The target was an anti-sigma factor antagonist from Dactylosporangium, possibly a single domain of that protein.

Target sequence: MNSDRRSGSGLTITAAAGPGGVVLVASGALDYHSSEHFAAAVNEAFADGAAELVAELSALSYCDSSGVAALVRAHKQAMREGRRFVVRNPDTTLSRVLALTGLDSVLTIEH

Starting nanobody binder, numbered sequentially along the chain: QVQLVESGGGVVQPGRSLRLSCAASGSISSFFDLGWYRQAPGKQRELVASIFSFIDFTNYADSVKGRFTISRDNSKNTMYLQMNSLKPEDTAVYYCYAFRFVDESSGRQKPQVYWGQGTQVTVSS

Here is the predicted structure of the unmutated complex.
């Protein structure tokens, strides 16, 4: 008897207080299997009233197409709700993808 | 291997319109991002517009917002750039691109980009 009820498999999110709101420290993989875990953490932070949400990616080891889409969705939600969403410390591969697609002029990226 | 072929470039007067097409040799429905870059003589290549397959999102350079519209027709494996109210500063070679993540043997994905050969747009009186 097997249950395949994994949510956020391979992704760990630790929420911490930041100067402008909440910092979500993401480690592991942001991919097809974990993108809804990330989205839920974003929704929770904004529902709790965070004016700014930082996704800290320095410990993120992998980000695929679903991961990039999750970042864009968080940005769009922040815009709709009058909040700030910041991507901090994307790795070299993710940075190249963001530059190619022009998302680096849409997302707020910090290093 | 996907091949991209641009068409629709030409010489037009300021204020006129052109529609660029980018025909792919294969399906475009699986690409994460499709778009257009341009390069004017002596300048670096710059993004003009992009359209994403998995989210409802389009992106435009500030210099073209309100004048250019990107679109796609998956059934024809073609994307388009409608360029209205053209200005001399829009003169450039326009390149289409298609971007996707491809599976590696490791089970992870690697980014892969395809470029067209370019089409010249010249806006002058």
């Amino acid at each position: 008897m097997n249950s395949d009820r994994r949510s956020g498999s391979g992704l760990t999110i630790t929420a911490a207080a930041g100067p402008g709101g909440v910092v979500l420290v993401a480690s592991g993989a942001l991919d097809y299997h974990s993108s809804e875990h990330f989205a839920a953490a974003v929704n929770e932070a904004f529902a709790d009233g965070a004016a700014e949400l930082v996704a800290e990616l320095s410990a993120l080891s992998y980000c695929d197409s679903s991961g990039v889409a999750a970042l864009v969705r968080a940005h769009k939600q922040a815009m709709r709700e009058g909040r700030r969403f910041v991507v901090r410390n994307p790795d070299t591969t993710l940075s190249r993808v963001l530059a190619l697609t022009g998302l680096d002029s849409v997302l707020t990226i910090e290093h | 291997q996907v091949q991209l072929v641009e068409s629709g470039g030409g010489v037009v007067q300021p204020g006129r319109s052109l529609r660029l097409s980018c025909a792919a040799s294969g399906s475009i429905s699986s690409f994460f991002d499709l778009g257009w870059y341009r390069q004017a003589p002596g300048k670096q290549r710059e993004l003009v517009a992009s359209i994403f397959s998995f989210i409802d999102f389009t992106n435009y350079a500030d210099s073209v917002k309100g004048r250019f519209t990107i679109s796609r027709d998956n059934s024809k494996n073609t994307m388009y750039l409608q360029m209205n109210s053209l200005k001399p500063e829009d003169t450039a070679v326009y390149y289409c691109y298609a971007f996707r993540f491809v599976d590696e043997s490791s089970g992870r994905q690697k980014p892969q980009v395809y470029w067209g050969q370019g089409t010249q747009v010249t806006v002058s009186s």

Every structure and binding outcome here came from computation, and nothing was measured.

Trial 1 made the replacement S50R in the binder's CDR2, where Ser50 hydrogen-bonded to the backbone of target Thr101. Predicted affinity fell relative to the parent sequence, the best design so far. Arginine kept that bond and reached target Gly102, and the binder gained contacts with target Ala69 and Val72. However, binder Tyr37 lost its hydrogen bond to the backbone of target Leu100, and binder Asp33 and Phe52 left Thr101. The long side chain probably crowded a site suited to a small one.

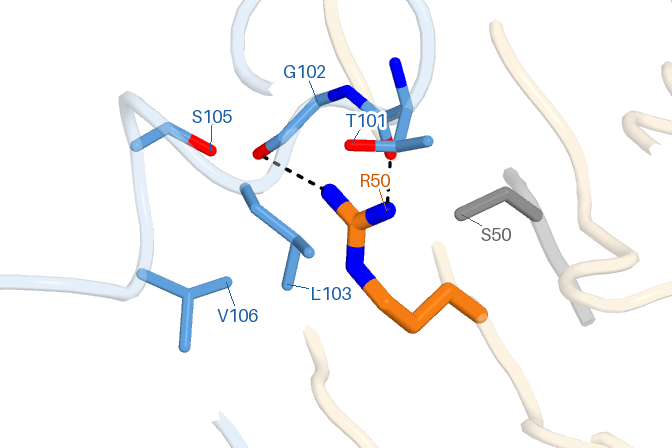
S50R near target Thr101, Gly102 and Leu103, with the old side chain in gray, the new one in orange and target residues in blue. Each close-up shows one of several predicted models, with close polar atoms joined by dashes; the discussion ignores those that don't recur across predictions.

Trial 2 tested F54I in CDR2, where Phe54 used its backbone to hydrogen-bond to target Arg73. The calculation disfavored it. Isoleucine made no lasting contact, binder Ile55 lost target Ala69, and binder Phe57 lost target Leu103. A side chain branched so near the backbone may have shifted the loop.

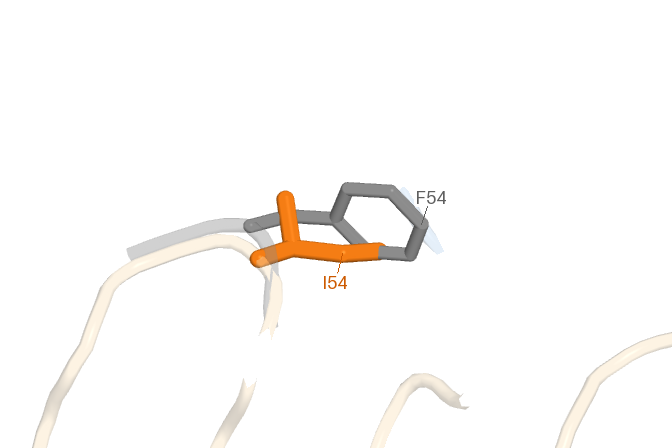
F54I, with no target residue near enough to be drawn.

Trial 3 tried F54D at the same position, again replacing the phenylalanine whose backbone bonded to target Arg73. Predicted binding was stronger, and the replacement entered the parent sequence. Asp54 only grazed Arg73, so the contacts did not explain the gain. A polar residue may have suited this largely unengaged position better than either hydrophobic one, perhaps helped by the positive charge nearby.

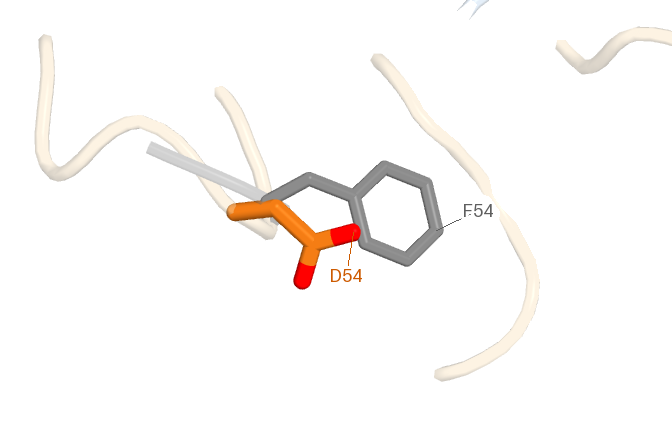
F54D, with no target residue within drawing range.

In trial 4, F99K replaced the CDR3 phenylalanine that lay against target Val97, Leu100 and Thr101. Predicted affinity fell sharply, and the calculation could no longer place the binder reliably. With no contacts to interpret, the likely explanation was the cost of burying a charge against a mostly nonpolar patch.

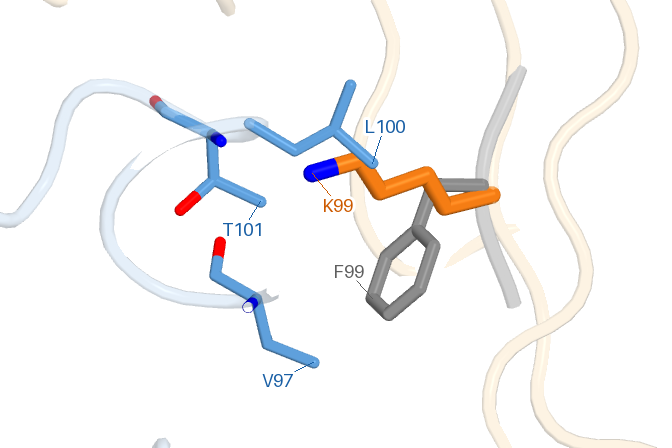
F99K laid onto the earlier design's pose, beside target Val97, Leu100 and Thr101.

Trial 5 introduced D56Q in CDR2, where Asp56 had only marginal contact with target Lys76. Predicted binding was essentially unchanged, and the parent sequence stood. Glutamine was just as loosely engaged, while binder Tyr97 gained contact with target Leu100. The opposite charges of Asp56 and Lys76 apparently contributed little.

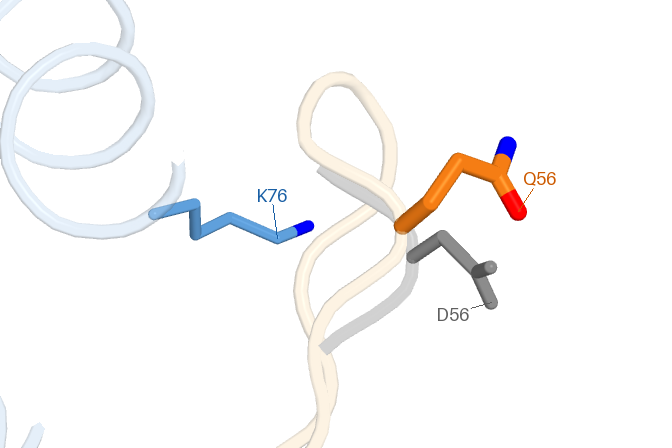
D56Q beside target Lys76.

Trial 6 made F32L in CDR1, whose Phe32 rested on target Ser65 and Val68. Predicted binding was weaker. Leucine touched the same residues, so no lost partner accounted for the drop, though it may have covered this helical surface less fully than the broad aromatic ring.

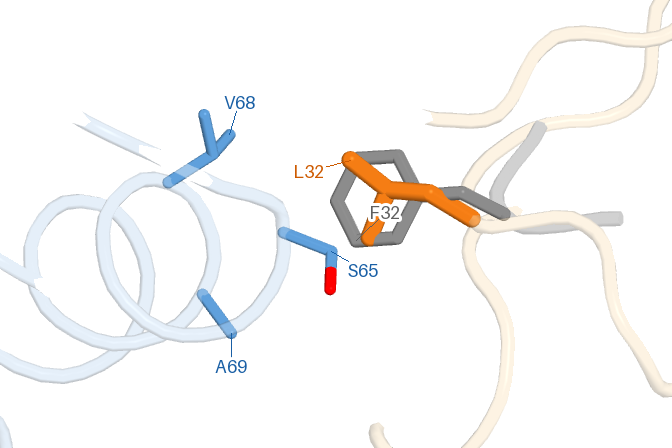
F32L with target Ser65, Val68 and Ala69.

Trial 7 returned to CDR2 with F52V, replacing a ring that sat against target Thr101 and Leu103. This was disfavored by the calculation. Valine held no persistent contact with the target. Although also hydrophobic, it was probably too short to reach the surface that phenylalanine covered.

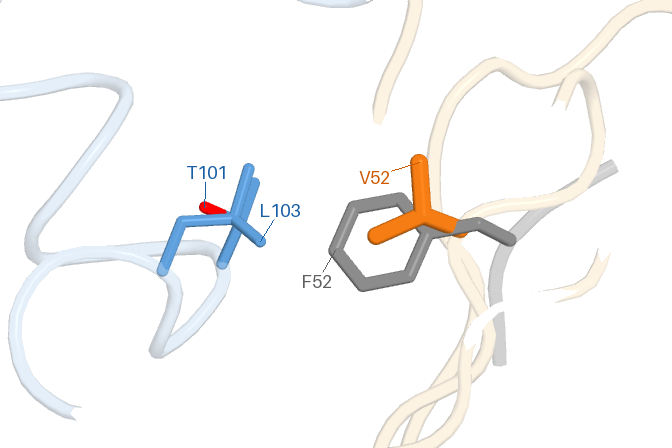
F52V with target Thr101 and Leu103.

Trial 8 tested F32Q, another replacement of the CDR1 ring lying on target Ser65 and Val68. Predicted affinity fell by a large margin. Glutamine kept Ser65 but lost Val68, which binder Phe52 now touched. Together with the smaller loss for leucine, this suggested that position 32 needed nonpolar character and benefited further from a ring.

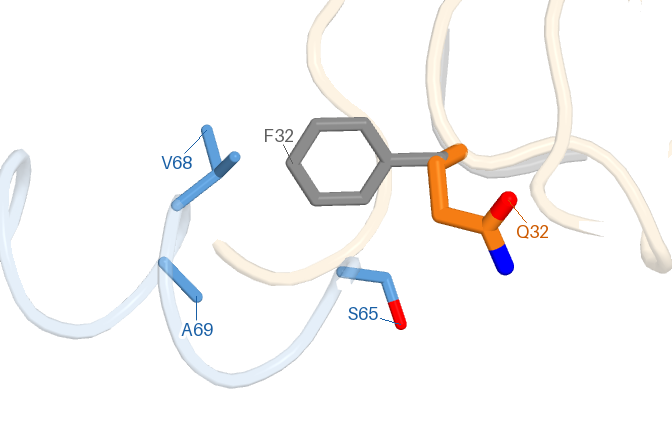
F32Q with target Ser65, Val68 and Ala69.

In trial 9, D33N changed the CDR1 aspartate that pressed against target Thr101. Predicted affinity rose, and Asn33 was carried forward alongside Asp54. Asparagine kept the Thr101 contact, and binder Tyr97 came to rest on target Leu100. That addition had also appeared with D56Q without benefit, so the likelier cause was the removal of a partly buried charge with almost no change in size.

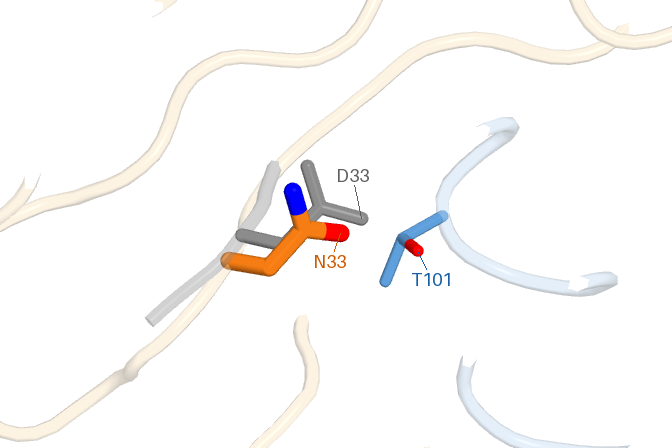
D33N beside target Thr101.

Trial 10 made F99L in CDR3, replacing the phenylalanine that contacted target Val97, Leu100 and Thr101. The calculation favored it, and Leu99 joined the parent sequence. Leucine retained only Leu100, so the contacts alone did not account for the improvement. Unlike lysine, it kept the site nonpolar, and its smaller bulk may have let the surrounding residues fit more comfortably.

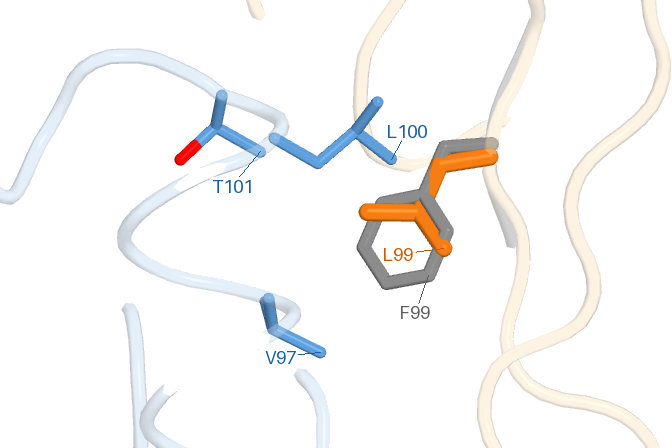
F99L with target Val97, Leu100 and Thr101.

Trial 11 shortened a CDR2 side chain with I55V, where Ile55 touched target Ala69 and Val72. Predicted affinity held about level, and isoleucine stayed. Valine kept only Val72, and binder Phe101 lost target Val97. Meanwhile binder Asp54 formed a backbone hydrogen bond to target Arg73, and binder Phe57 reached Val72. These gains and losses may have roughly cancelled.

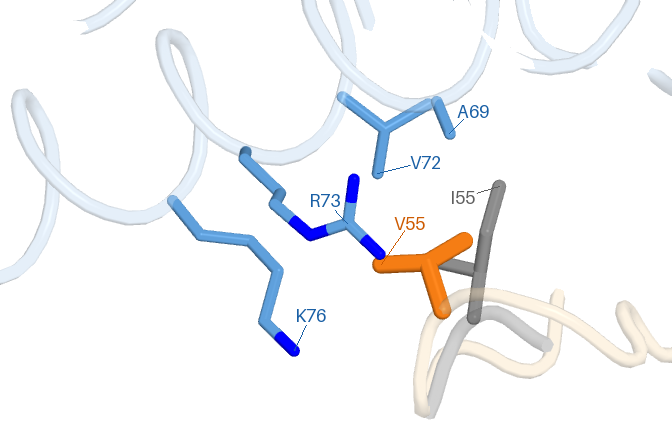
I55V among target Ala69, Val72, Arg73 and Lys76.

Trial 12 reversed a charge in CDR3 with R108E, where Arg108 lay against target Tyr62. The calculation showed no real preference, so the parent sequence was kept. Glutamate leaned on Tyr62 as well, suggesting that the contact relied on the carbon stretch of the side chain more than on its charged tip.

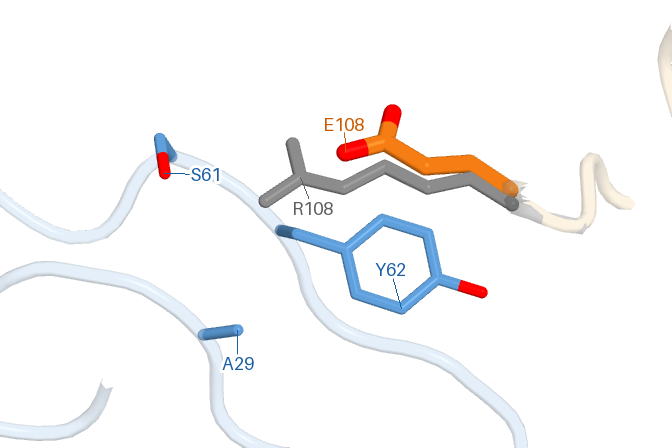
R108E with target Ala29, Ser61 and Tyr62.

Trial 13 tested Q109P in CDR3, where the backbone of Gln109 hydrogen-bonded to target Tyr62. Predicted binding stayed much the same, and proline was not adopted. The bond survived, although binder Phe101 lost target Val97. Since proline has no backbone NH, the bond presumably ran through the carbonyl oxygen.

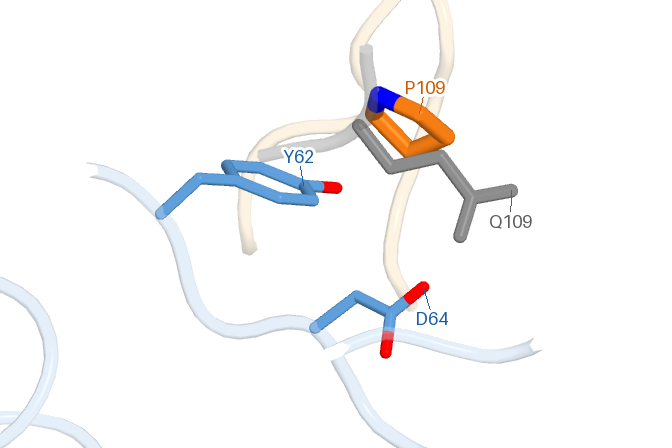
Q109P with target Tyr62 and Asp64.

Trial 14 tried Q109E, replacing the same glutamine with its backbone bond to target Tyr62. Predicted affinity showed no clear change, and glutamine remained. Glutamate preserved the bond while bringing a negative charge close to target Asp64. Any repulsion seemed to cost little, perhaps because water screened the charges.

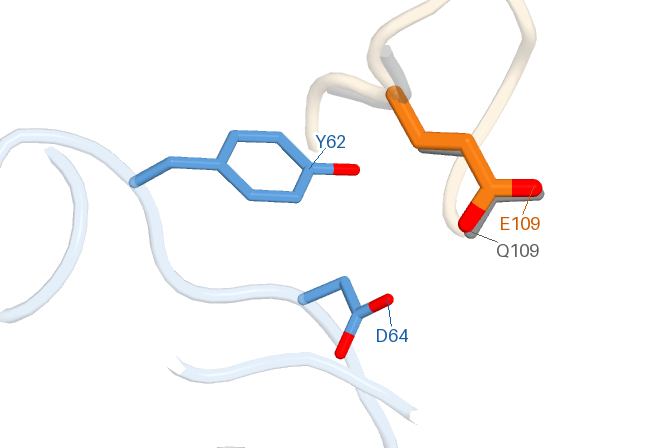
Q109E with target Tyr62 and Asp64.

In trial 15, N33L replaced the CDR1 asparagine that contacted target Thr101. Predicted binding was weaker. Leucine still touched Thr101, and binder Phe32, Asp54 and Phe57 gained contacts. But binder Tyr37 lost both its hydrogen bond and its packing with target Leu100, and binder Ser50 lost its bond to the Thr101 backbone. The bulkier, nonpolar side chain probably disturbed this close polar fit, as arginine seemed to at position 50.

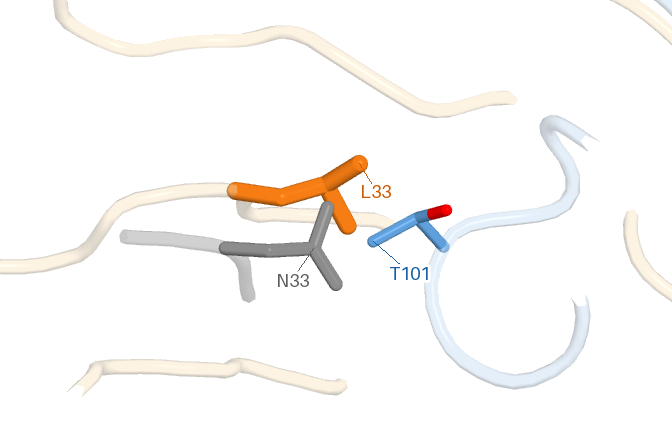
N33L beside target Thr101.

Trial 16 made Q109K, again at the CDR3 glutamine bonded through its backbone to target Tyr62. The calculation was indifferent, and the parent sequence was retained. Lysine kept the bond and formed no salt bridge with target Asp64. With glutamine, proline, glutamate and lysine all comparable, the backbone appeared to do the work here.

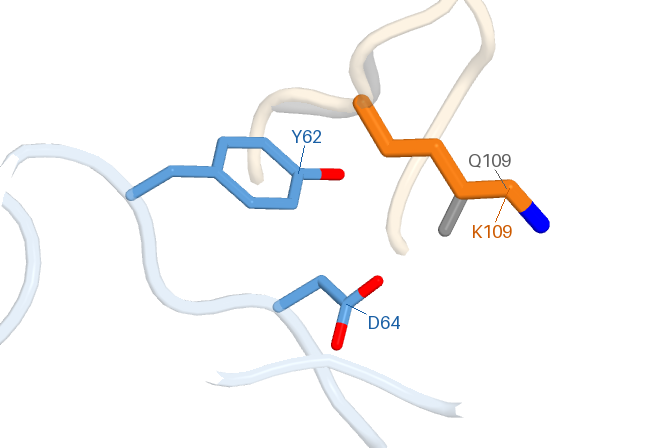
Q109K with target Tyr62 and Asp64.

Trial 17 used N33G to remove the CDR1 side chain resting on target Thr101. Predicted affinity was about the same, and asparagine was kept. Glycine had no consistent target contact, and binder Tyr97 lost a hydrogen bond to the backbone of target Leu100. This suggested that avoiding charge and crowding mattered more at position 33 than touching Thr101.

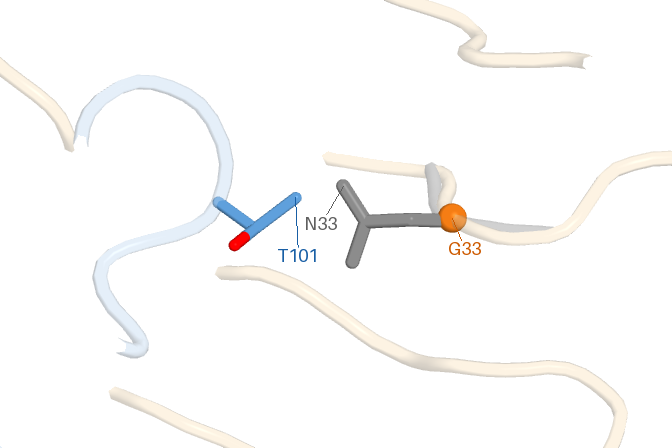
N33G beside target Thr101.

Trial 18 tested L99I in CDR3, where Leu99 sat against target Leu100. Predicted binding hardly moved, so leucine stayed. Isoleucine kept that contact, while binder Phe101 lost target Val97. The site appeared to accept a medium-sized aliphatic residue with either branching pattern.

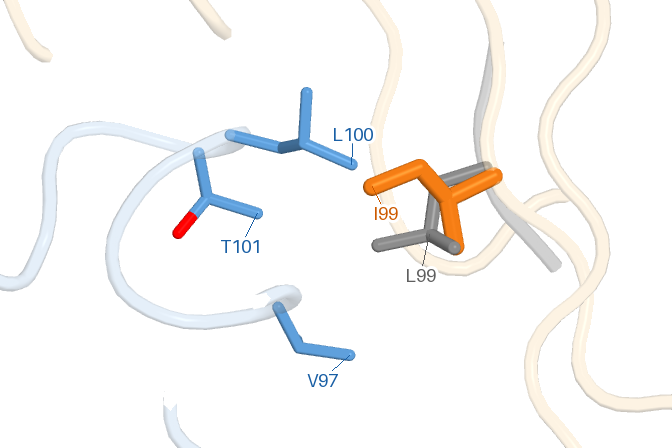
L99I with target Val97, Leu100 and Thr101.

Trial 19 introduced N33H in place of the CDR1 asparagine beside target Thr101. Predicted affinity fell. Histidine still contacted Thr101, but binder Ser50 lost its hydrogen bond to that residue's backbone, binder Tyr37 stopped packing against target Leu100, and binder Asn59 stopped packing against target Gly102. Because polar histidine and nonpolar leucine both broke the Ser50 bond, bulk was the likely shared problem.

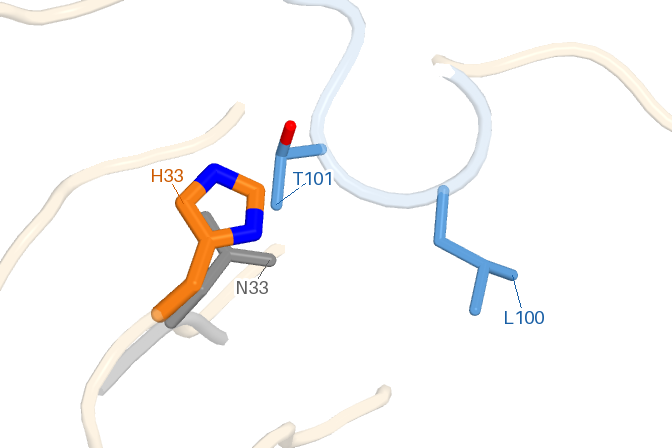
N33H with target Leu100 and Thr101.

The best design overall carried D33N, F54D and F99L. Its predicted binding was far stronger than that of the starting nanobody, and its interface was modelled with confidence.

Final sequence: QVQLVESGGGVVQPGRSLRLSCAASGSISSFFNLGWYRQAPGKQRELVASIFSDIDFTNYADSVKGRFTISRDNSKNTMYLQMNSLKPEDTAVYYCYALRFVDESSGRQKPQVYWGQGTQVTVSS

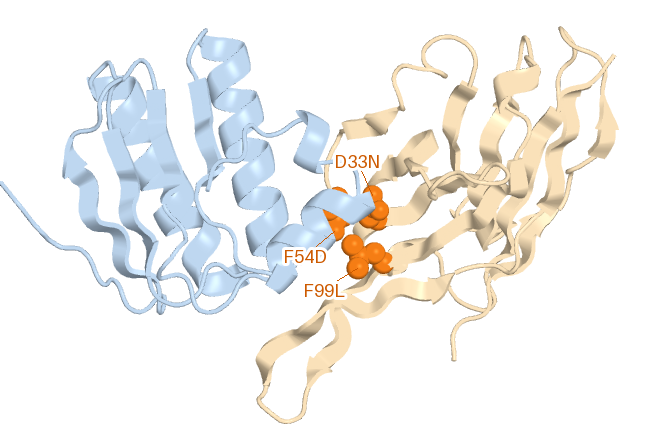
The whole final complex, with the target in pale blue, the binder in pale orange and the side chains that differ from the start as orange spheres.

The predictions favored a binder that enclosed target Leu100 and Thr101 with nonpolar side chains while hydrogen-bonding to the nearby backbone. Binder Tyr37, Tyr97, Leu99, Val113 and Trp115 surrounded Leu100, and binder Tyr37, Tyr97, Ser50 and Asn59 bonded to the backbone from Leu100 to Gly102. Position 99 did best with leucine or isoleucine, position 33 with a small neutral residue such as asparagine or glycine, and position 50 with serine rather than arginine.

Around that center, the calculation preferred phenylalanine at binder position 32, over target Ser65 and Val68, and at position 52, over target Thr101 and Leu103. Isoleucine or valine served at position 55 against target Val72, and aspartate surpassed both hydrophobic residues at position 54. Binder Phe57, Phe101 and Pro111 added packing but, like the framework residues other than Ser50's neighbors in the loops, were never varied. Positions 56, 108 and 109 tolerated changes of charge without predicted gain. The predictions argued against shrinking the rings at 32 and 52, putting a polar residue at 32 or a charge at 33 or 99, and adding bulk at 33 or 50, where larger side chains came with the loss of hydrogen bonds to the target's backbone.